Target, a phage gp6-like head-tail connector protein from Hydrogenobacter: MISVEEVKEFLKNADIPDAEVQKAISLAYGRFVRLTNIAPDESNPQHRQALIILAVLELASFINLYYRQNNAEFIRTKELTAEVERLLNLTPKGAVIWQTI

Starting design, a 93-residue minibinder: SNEAIIQEQIEEIVDDFKELIQDVMEEFADDPDSEIFDQLVNVLEKVMEVQDDPEKIIEIMKIAAKILKKSGLEEAFEQMKNLLEQLKELLKQ

Modelled complex:
Amino acid sequence: MISVEEVKEFLKNADIPDAEVQKAISLAYGRFVRLTNIAPDESNPQHRQALIILAVLELASFINLYYRQNNAEFIRTKELTAEVERLLNLTPKGAVIWQTI
Amino acid sequence: SNEAIIQEQIEEIVDDFKELIQDVMEEFADDPDSEIFDQLVNVLEKVMEVQDDPEKIIEIMKIAAKILKKSGLEEAFEQMKNLLEQLKELLKQ
């Protein structure tokens, strides 16, 4: 199982309770299965990295909601989603066609 | 089951909605006076409060669509309309 410490290392300067990170990890495992229809192989570095990023994505809304107050970097969810898709060989579903303003 | 499949599709649409909102917020994150950013913060807060209720999520998505259209963010608006239509179709089943 990926650890709270592995997720927090990704989240520079974010002060998130361990309990919230653990919940995000649990949701990340559920999302991994939904995306791939297989159980994560925790000895596979690509699966481990994808799980970490999925946990970060579960926390992103909370972090970004208070971005200006938390002195933390804004979580770039489009980039992270694309990275998960690359790591897991997923077809981008209706890829976010959002362009910069 | 069919119910489980529909629920997974709803969760996926909600995830895509939150991602779209945050992508827009990112473009204005460096402007401390951005009204669009502040409006989308409110949208994100609302969806996090009610994300287990698809009918309430539809109402929040309509609010987001109005913000995007009024702001001239046409591609984001079209993406929001697509997500709205998908969710409405799922709830007919």
């Amino acid at each position: 199982m990926i650890s709270v410490e592995e997720v927090k290392e990704f989240l520079k300067n974010a002060d998130i309770p361990d309990a919230e990170v653990q919940k995000a990890i649990s949701l990340a495992y559920g999302r991994f299965v939904r995306l791939t229809n297989i159980a994560p192989d925790e000895s596979n570095p690509q699966h481990r990295q994808a799980l970490i990023i999925l946990a970060v994505l579960e926390l992103a809304s909370f972090i970004n909601l208070y971005y200006r107050q938390n002195n933390a970097e804004f979580i770039r969810t489009k980039e992270l989603t694309a990275e998960v898709e690359r790591l897991l060989n997923l077809t981008p579903k209706g890829a976010v066609i959002w362009q910069t303003i | 089951s069919n119910e489980a499949i529909i629920q997974e599709q709803i969760e996926e649409i909600v995830d895509d909605f939150k991602e779209l909102i945050q992508d827009v917020m990112e473009e204005f994150a460096d402007d401390p006076d951005s009204e669009i950013f502040d409006q989308l913060v409110n949208v994100l807060e609302k969806v996090m409060e009610v994300q287990d209720d698809p009918e309430k999520i539809i109402e929040i998505m309509k609010i987001a669509a109005k913000i995007l259209k009024k702001s001239g963010l046409e591609e984001a608006f079209e993406q929001m309309k697509n997500l709205l239509e998908q969710l409405k179709e799922l709830l007919k089943q």

The site on the target ran from a basic patch (Arg31, Arg34) past Glu58, Ser61 and Asn64 to Tyr67, Arg68 and the loop bearing Phe74 and Arg76. The binder met it with its first two helices and the loop between them. All structures and binding effects here were predicted by computation, and none is an experimental finding.

The first mutant changed alanine 76 to isoleucine, in the binder's fourth helix, where it had no lasting target contact. The predicted interaction was preserved. Ile76 also stayed clear of the target, and the starting sequence remained the working design.

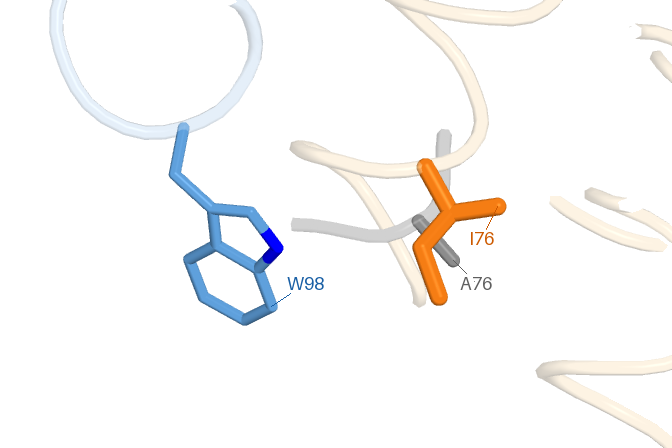
Alanine 76 to isoleucine near target Trp98, with old side chains gray, new ones orange and target residues blue. Throughout, dashed lines are the polar contacts of just the one model drawn; a bond that most other predictions lack is treated as absent in the text.

The next mutant combined alanine 29 to glycine, serine 34 to arginine, phenylalanine 37 to tyrosine and leucine 73 to glutamine. Ala29 and Phe37 had rested on target Tyr67 and Phe74, Phe37 and marginally Ser34 had reached Arg68, and Leu73 had no steady contact. Predicted binding fell sharply, and no reliable pose emerged. Glycine may have loosened the first helix, or the new arginine repelled Arg68, but neither was isolated.

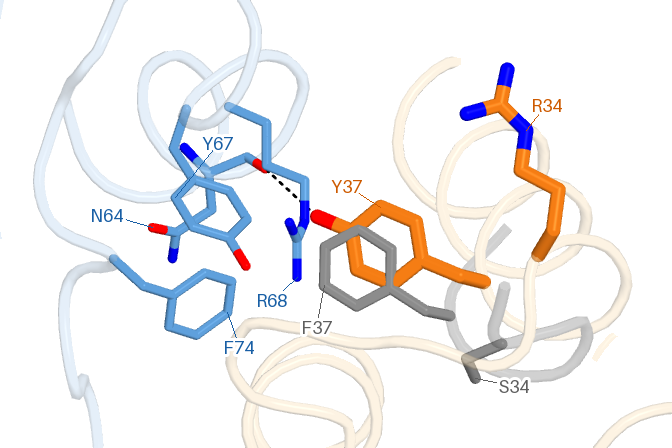
Phenylalanine 37 to tyrosine and serine 34 to arginine, with target Tyr67, Arg68 and Phe74.

Phenylalanine 37 to arginine, on its own, replaced the second-helix ring lying against target Tyr67, Arg68 and Phe74. Introducing it lowered predicted binding and left the pose uncertain. A positive charge probably suited neither the aromatic rings nor Arg68.

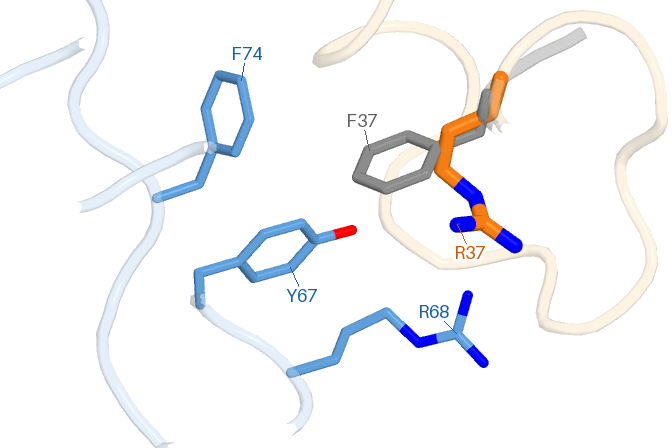
Phenylalanine 37 to arginine, with target Tyr67, Arg68 and Phe74.

In the first helix, glutamate 12 to leucine, aspartate 15 to glutamate, lysine 18 to proline and alanine 29 to glycine came together. Glu12 had paired with target Lys93 and Asp15 with Arg31 and Arg34; Lys18 had grazed Ser61, and Ala29 had touched Tyr67 and Phe74. This mutant was predicted to bind far less tightly, with no dependable pose. Proline and glycine both destabilize helices, a plausible but unproven cause.

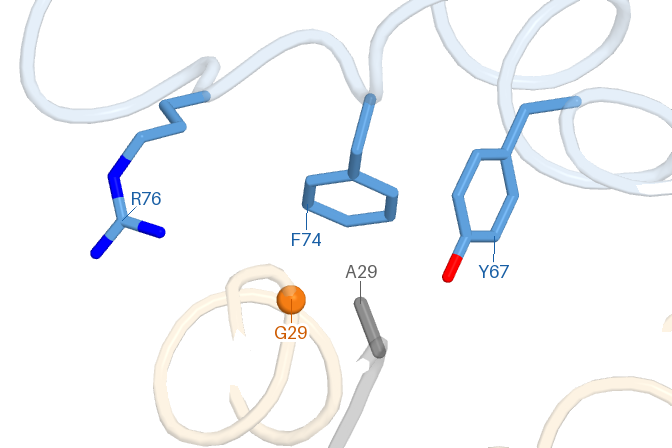
Alanine 29 to glycine, with target Tyr67, Phe74 and Arg76.

Glutamate 19 to alanine removed a side chain hydrogen-bonded to target Thr81, while glutamine 79 to tryptophan altered one with no steady contact. The pair seemed inconsequential for predicted binding and was not kept. Ala19 made a backbone hydrogen bond with Thr77 and Trp79 brushed Lys78, so the Thr81 bond looked dispensable.

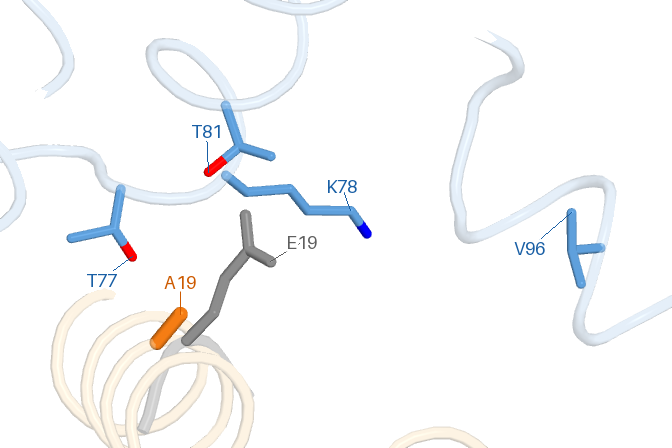
Glutamate 19 to alanine, with target Thr77, Lys78 and Thr81.

Glutamate 8 to asparagine and glutamate 11 to histidine both faced target Arg34, which Glu8 had leaned on and Glu11 had held in a salt bridge. The computed verdict was beneficial, and this became the working design. Both new residues packed against Arg34. The contacts did not explain the gain, since a salt bridge was lost.

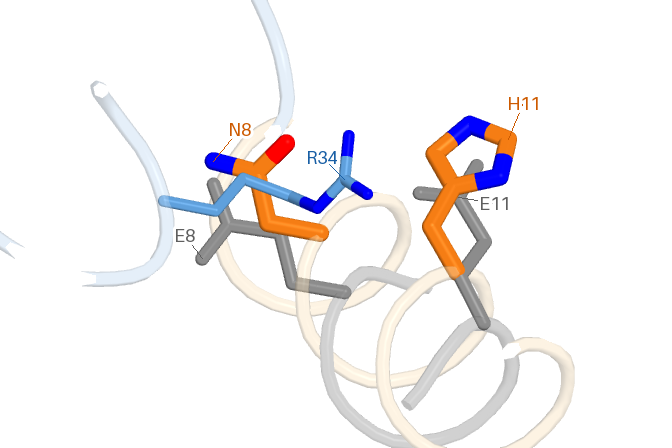
Glutamate 8 to asparagine and glutamate 11 to histidine, with target Arg34.

Aspartate 15 to asparagine, aspartate 16 to isoleucine, glutamate 26 to arginine and aspartate 38 to glutamate followed. The old residues had formed salt bridges with target Arg31 and Arg34, Lys93, Arg76 and Arg68, respectively. The modelled interaction was weakened, and the pose shifted. Asn15 hydrogen-bonded to Glu58, Ile16 touched Ile97 and Glu38 kept its bridge, while Arg26 sat beside Arg76. That repulsion and the lost bridges may all have contributed.

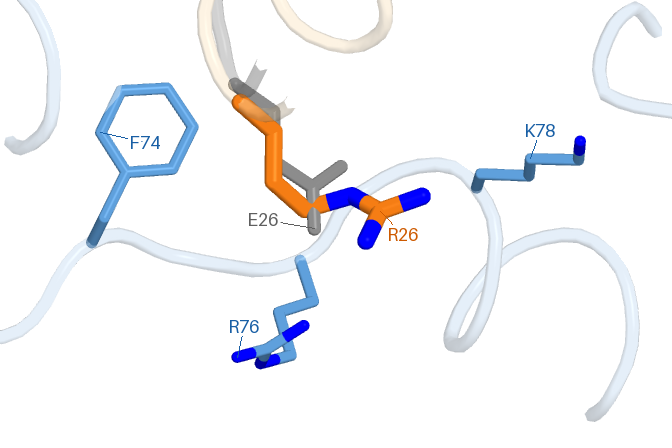
Glutamate 26 to arginine, with target Phe74, Arg76 and Lys78.

Glutamine 22 to proline came with serine 34 to glutamine. Gln22 had hydrogen-bonded to target Ser61 and Asn64, whereas Ser34 had only skimmed Arg68. Predicted binding dropped steeply against the working design, and no pose could be trusted. Proline was the likelier cause, as it cannot supply those bonds and distorts a helix.

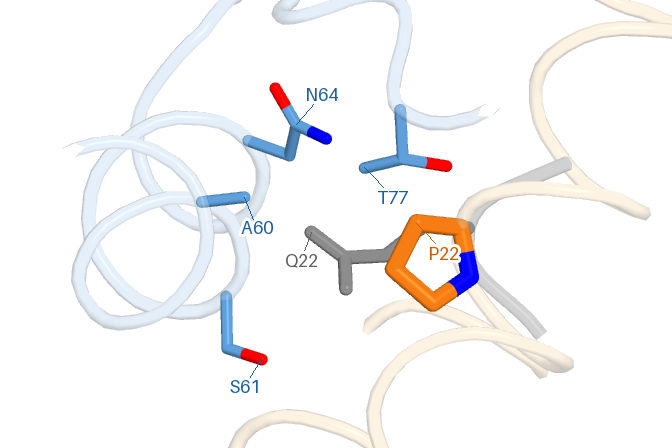
Glutamine 22 to proline, with target Ser61, Asn64 and Thr77.

Aspartate 33 to tyrosine changed a loop residue at the fringe of target Arg68, and phenylalanine 37 to leucine changed the ring against Tyr67, Arg68 and Phe74. Together they left predicted binding intact and were not adopted. Tyr33 made no steady contact, while Leu37 still reached Tyr67 and Arg68, suggesting that a ring was not essential.

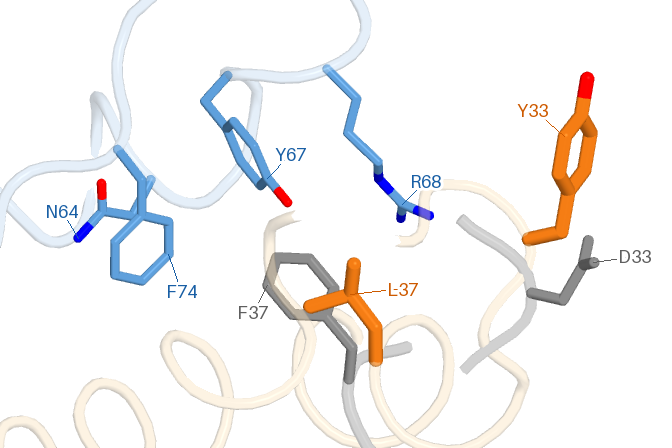
Phenylalanine 37 to leucine and aspartate 33 to tyrosine, with target Tyr67, Arg68 and Phe74.

Aspartate 16 to asparagine and glutamine 22 to leucine replaced the partners of target Lys93 and of Ser61 and Asn64, respectively. This mutant was expected to bind less tightly than the working design. In a shifted pose, Asn16 made only glancing contacts, and Leu22 lay against Ala60, Ser61 and Asn64. Packing probably could not make up for the lost hydrogen bonds and salt bridge.

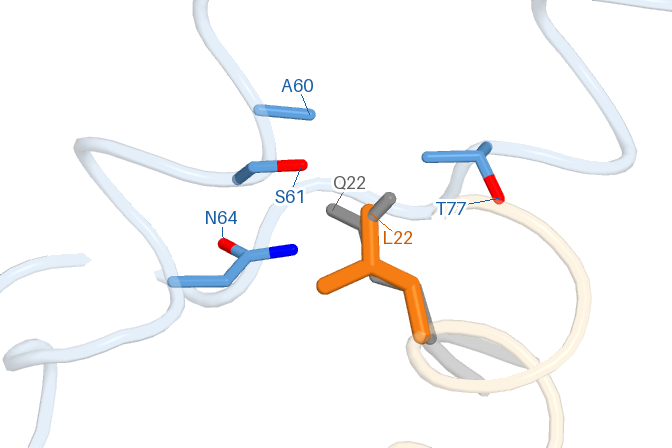
Glutamine 22 to leucine, with target Ala60, Ser61 and Asn64.

Another mutant carried glutamate 12 to aspartate, glutamate 26 to glutamine, alanine 29 to methionine and proline 32 to glycine. Glu12 had grazed target Arg34 and Lys93, Glu26 had paired with Arg76, Ala29 had touched Tyr67 and Phe74, and Pro32's backbone had bonded to Arg68. The set appeared favorable to predicted binding and became the working design. Asp12 formed a salt bridge with Arg34, Gln26 hydrogen-bonded to Glu79, Met29 extended to Arg76, and Gly32 kept the backbone bond. Fuller packing and less negative charge near Glu79 may have helped, though no replacement was tested alone.

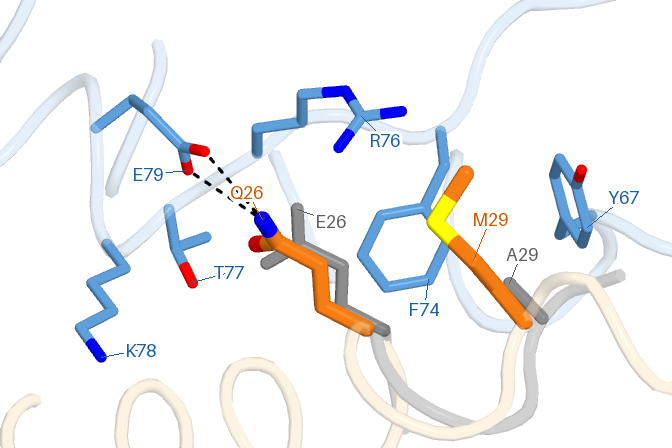
Glutamate 26 to glutamine and alanine 29 to methionine, with target Tyr67, Phe74, Arg76 and Glu79.

Phenylalanine 37 to tyrosine, now alone, added a hydroxyl to the ring facing target Tyr67, Arg68 and Phe74. The computed effect was negligible, and phenylalanine stayed. Tyr37 packed only on Arg68. Given the leucine and arginine results, the position seemed to accept various bulky, uncharged side chains.

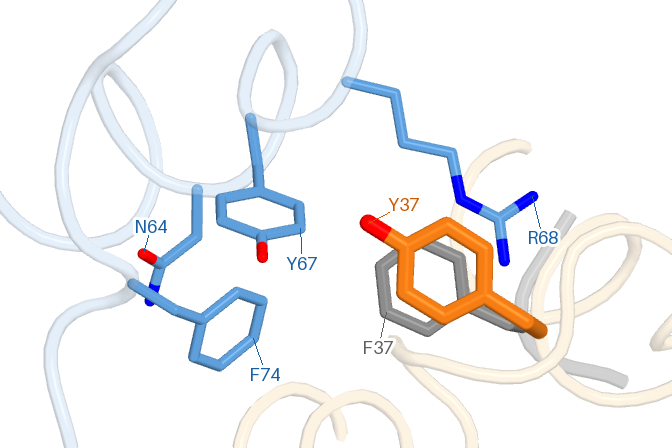
Phenylalanine 37 to tyrosine, with target Tyr67, Arg68 and Phe74.

Aspartate 15 to leucine replaced an acid that paired with target Arg31 but also lay close to Glu58. The predicted interaction was greatly strengthened, making this the working design. Leu15 packed against both residues, and binder Glu19 settled onto Thr77, Lys78 and Thr81. Leucine probably relieved repulsion from Glu58 while covering the nonpolar stems of both side chains. Asparagine had also removed the charge, but its accompanying replacements prevented a fair comparison.

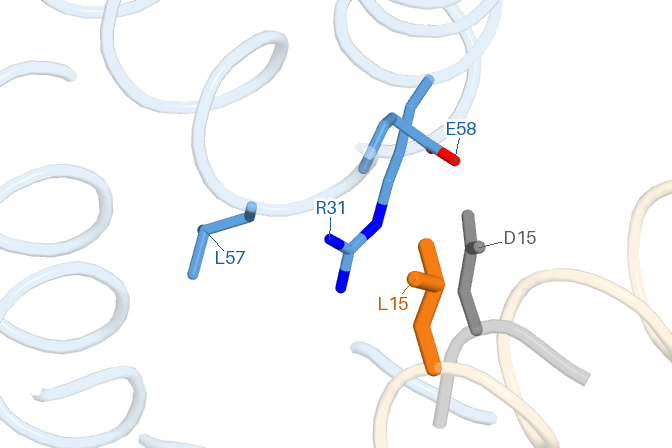
Aspartate 15 to leucine, with target Arg31, Leu57 and Glu58.

Glutamate 27 to aspartate shortened a first-helix residue with no lasting target contact. Predicted binding was flat, and the working design stood. Asp27 likewise engaged nothing.

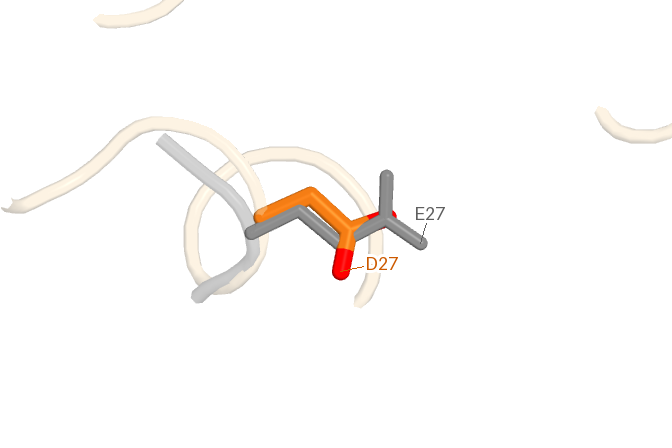
Glutamate 27 to aspartate, with no target residue close enough to draw.

Methionine 48 to phenylalanine altered the contact with target Phe62, while leucine 90 to methionine lay away from the interface. Introducing them left modelled binding about level, and neither was retained. Phe48 also rested on Phe62, so either hydrophobic side chain apparently served.

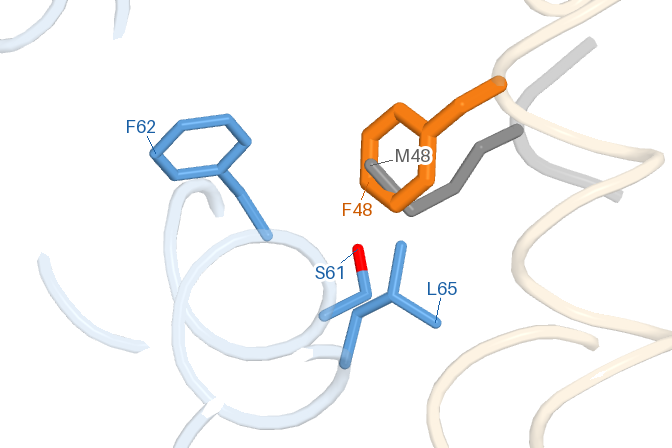
Methionine 48 to phenylalanine, with target Ser61, Phe62 and Leu65.

Glutamine 93 to glycine trimmed the binder's last residue, which had no steady target contact. The mutant was predicted to bind about as tightly as the working design and was not kept. Gly93 stayed out of the interface too.

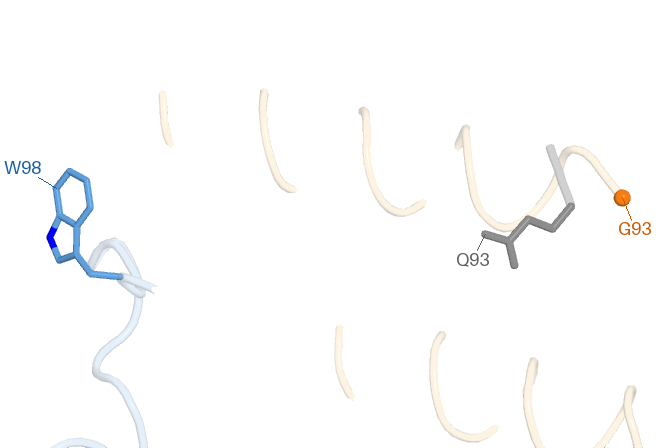
Glutamine 93 to glycine, near target Trp98.

The best design carried Asn8, His11, Asp12, Leu15, Gln26, Met29 and Gly32, and was predicted to bind far better than the start, in a confidently modelled pose.

Final design: SNEAIIQNQIHDIVLDFKELIQDVMQEFMDDGDSEIFDQLVNVLEKVMEVQDDPEKIIEIMKIAAKILKKSGLEEAFEQMKNLLEQLKELLKQ

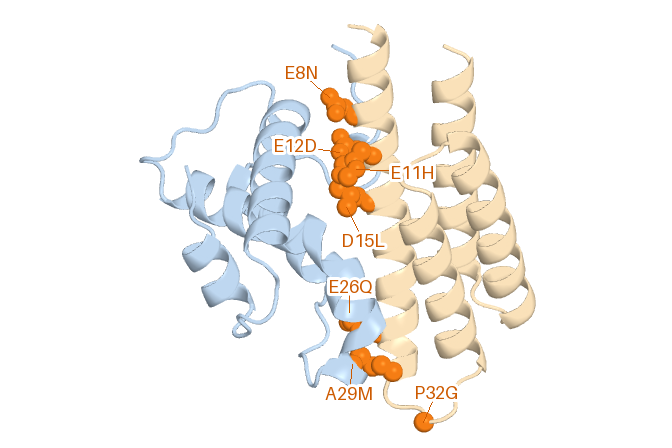
The final complex, with the target pale blue, the binder pale orange and side chains that differ from the start as orange spheres.

Overall, the predictions favored an unbroken first helix with leucine at binder position 15, against target Arg31 and Glu58, as the clearest single gain. Around it, Asn8 met Arg34, His11 hydrogen-bonded to Glu58, and acids at 12 and 16 paired with the basic patch. Position 22 appeared to need glutamine's hydrogen bonds to Ser61 and Asn64. Gln26 and Met29, supported only as part of a group, covered target Phe74 and its neighbors. In the second helix, position 37 suited a bulky, uncharged residue beside Arg68, and hydrophobic residues at 44 and 48 lay on target Leu65 and Phe62. The predictions argued against arginine at 37 and, from combined mutants only, against arginine at 26, leucine at 22, and proline or glycine within the first helix. Replacements away from the interface offered no predicted gain.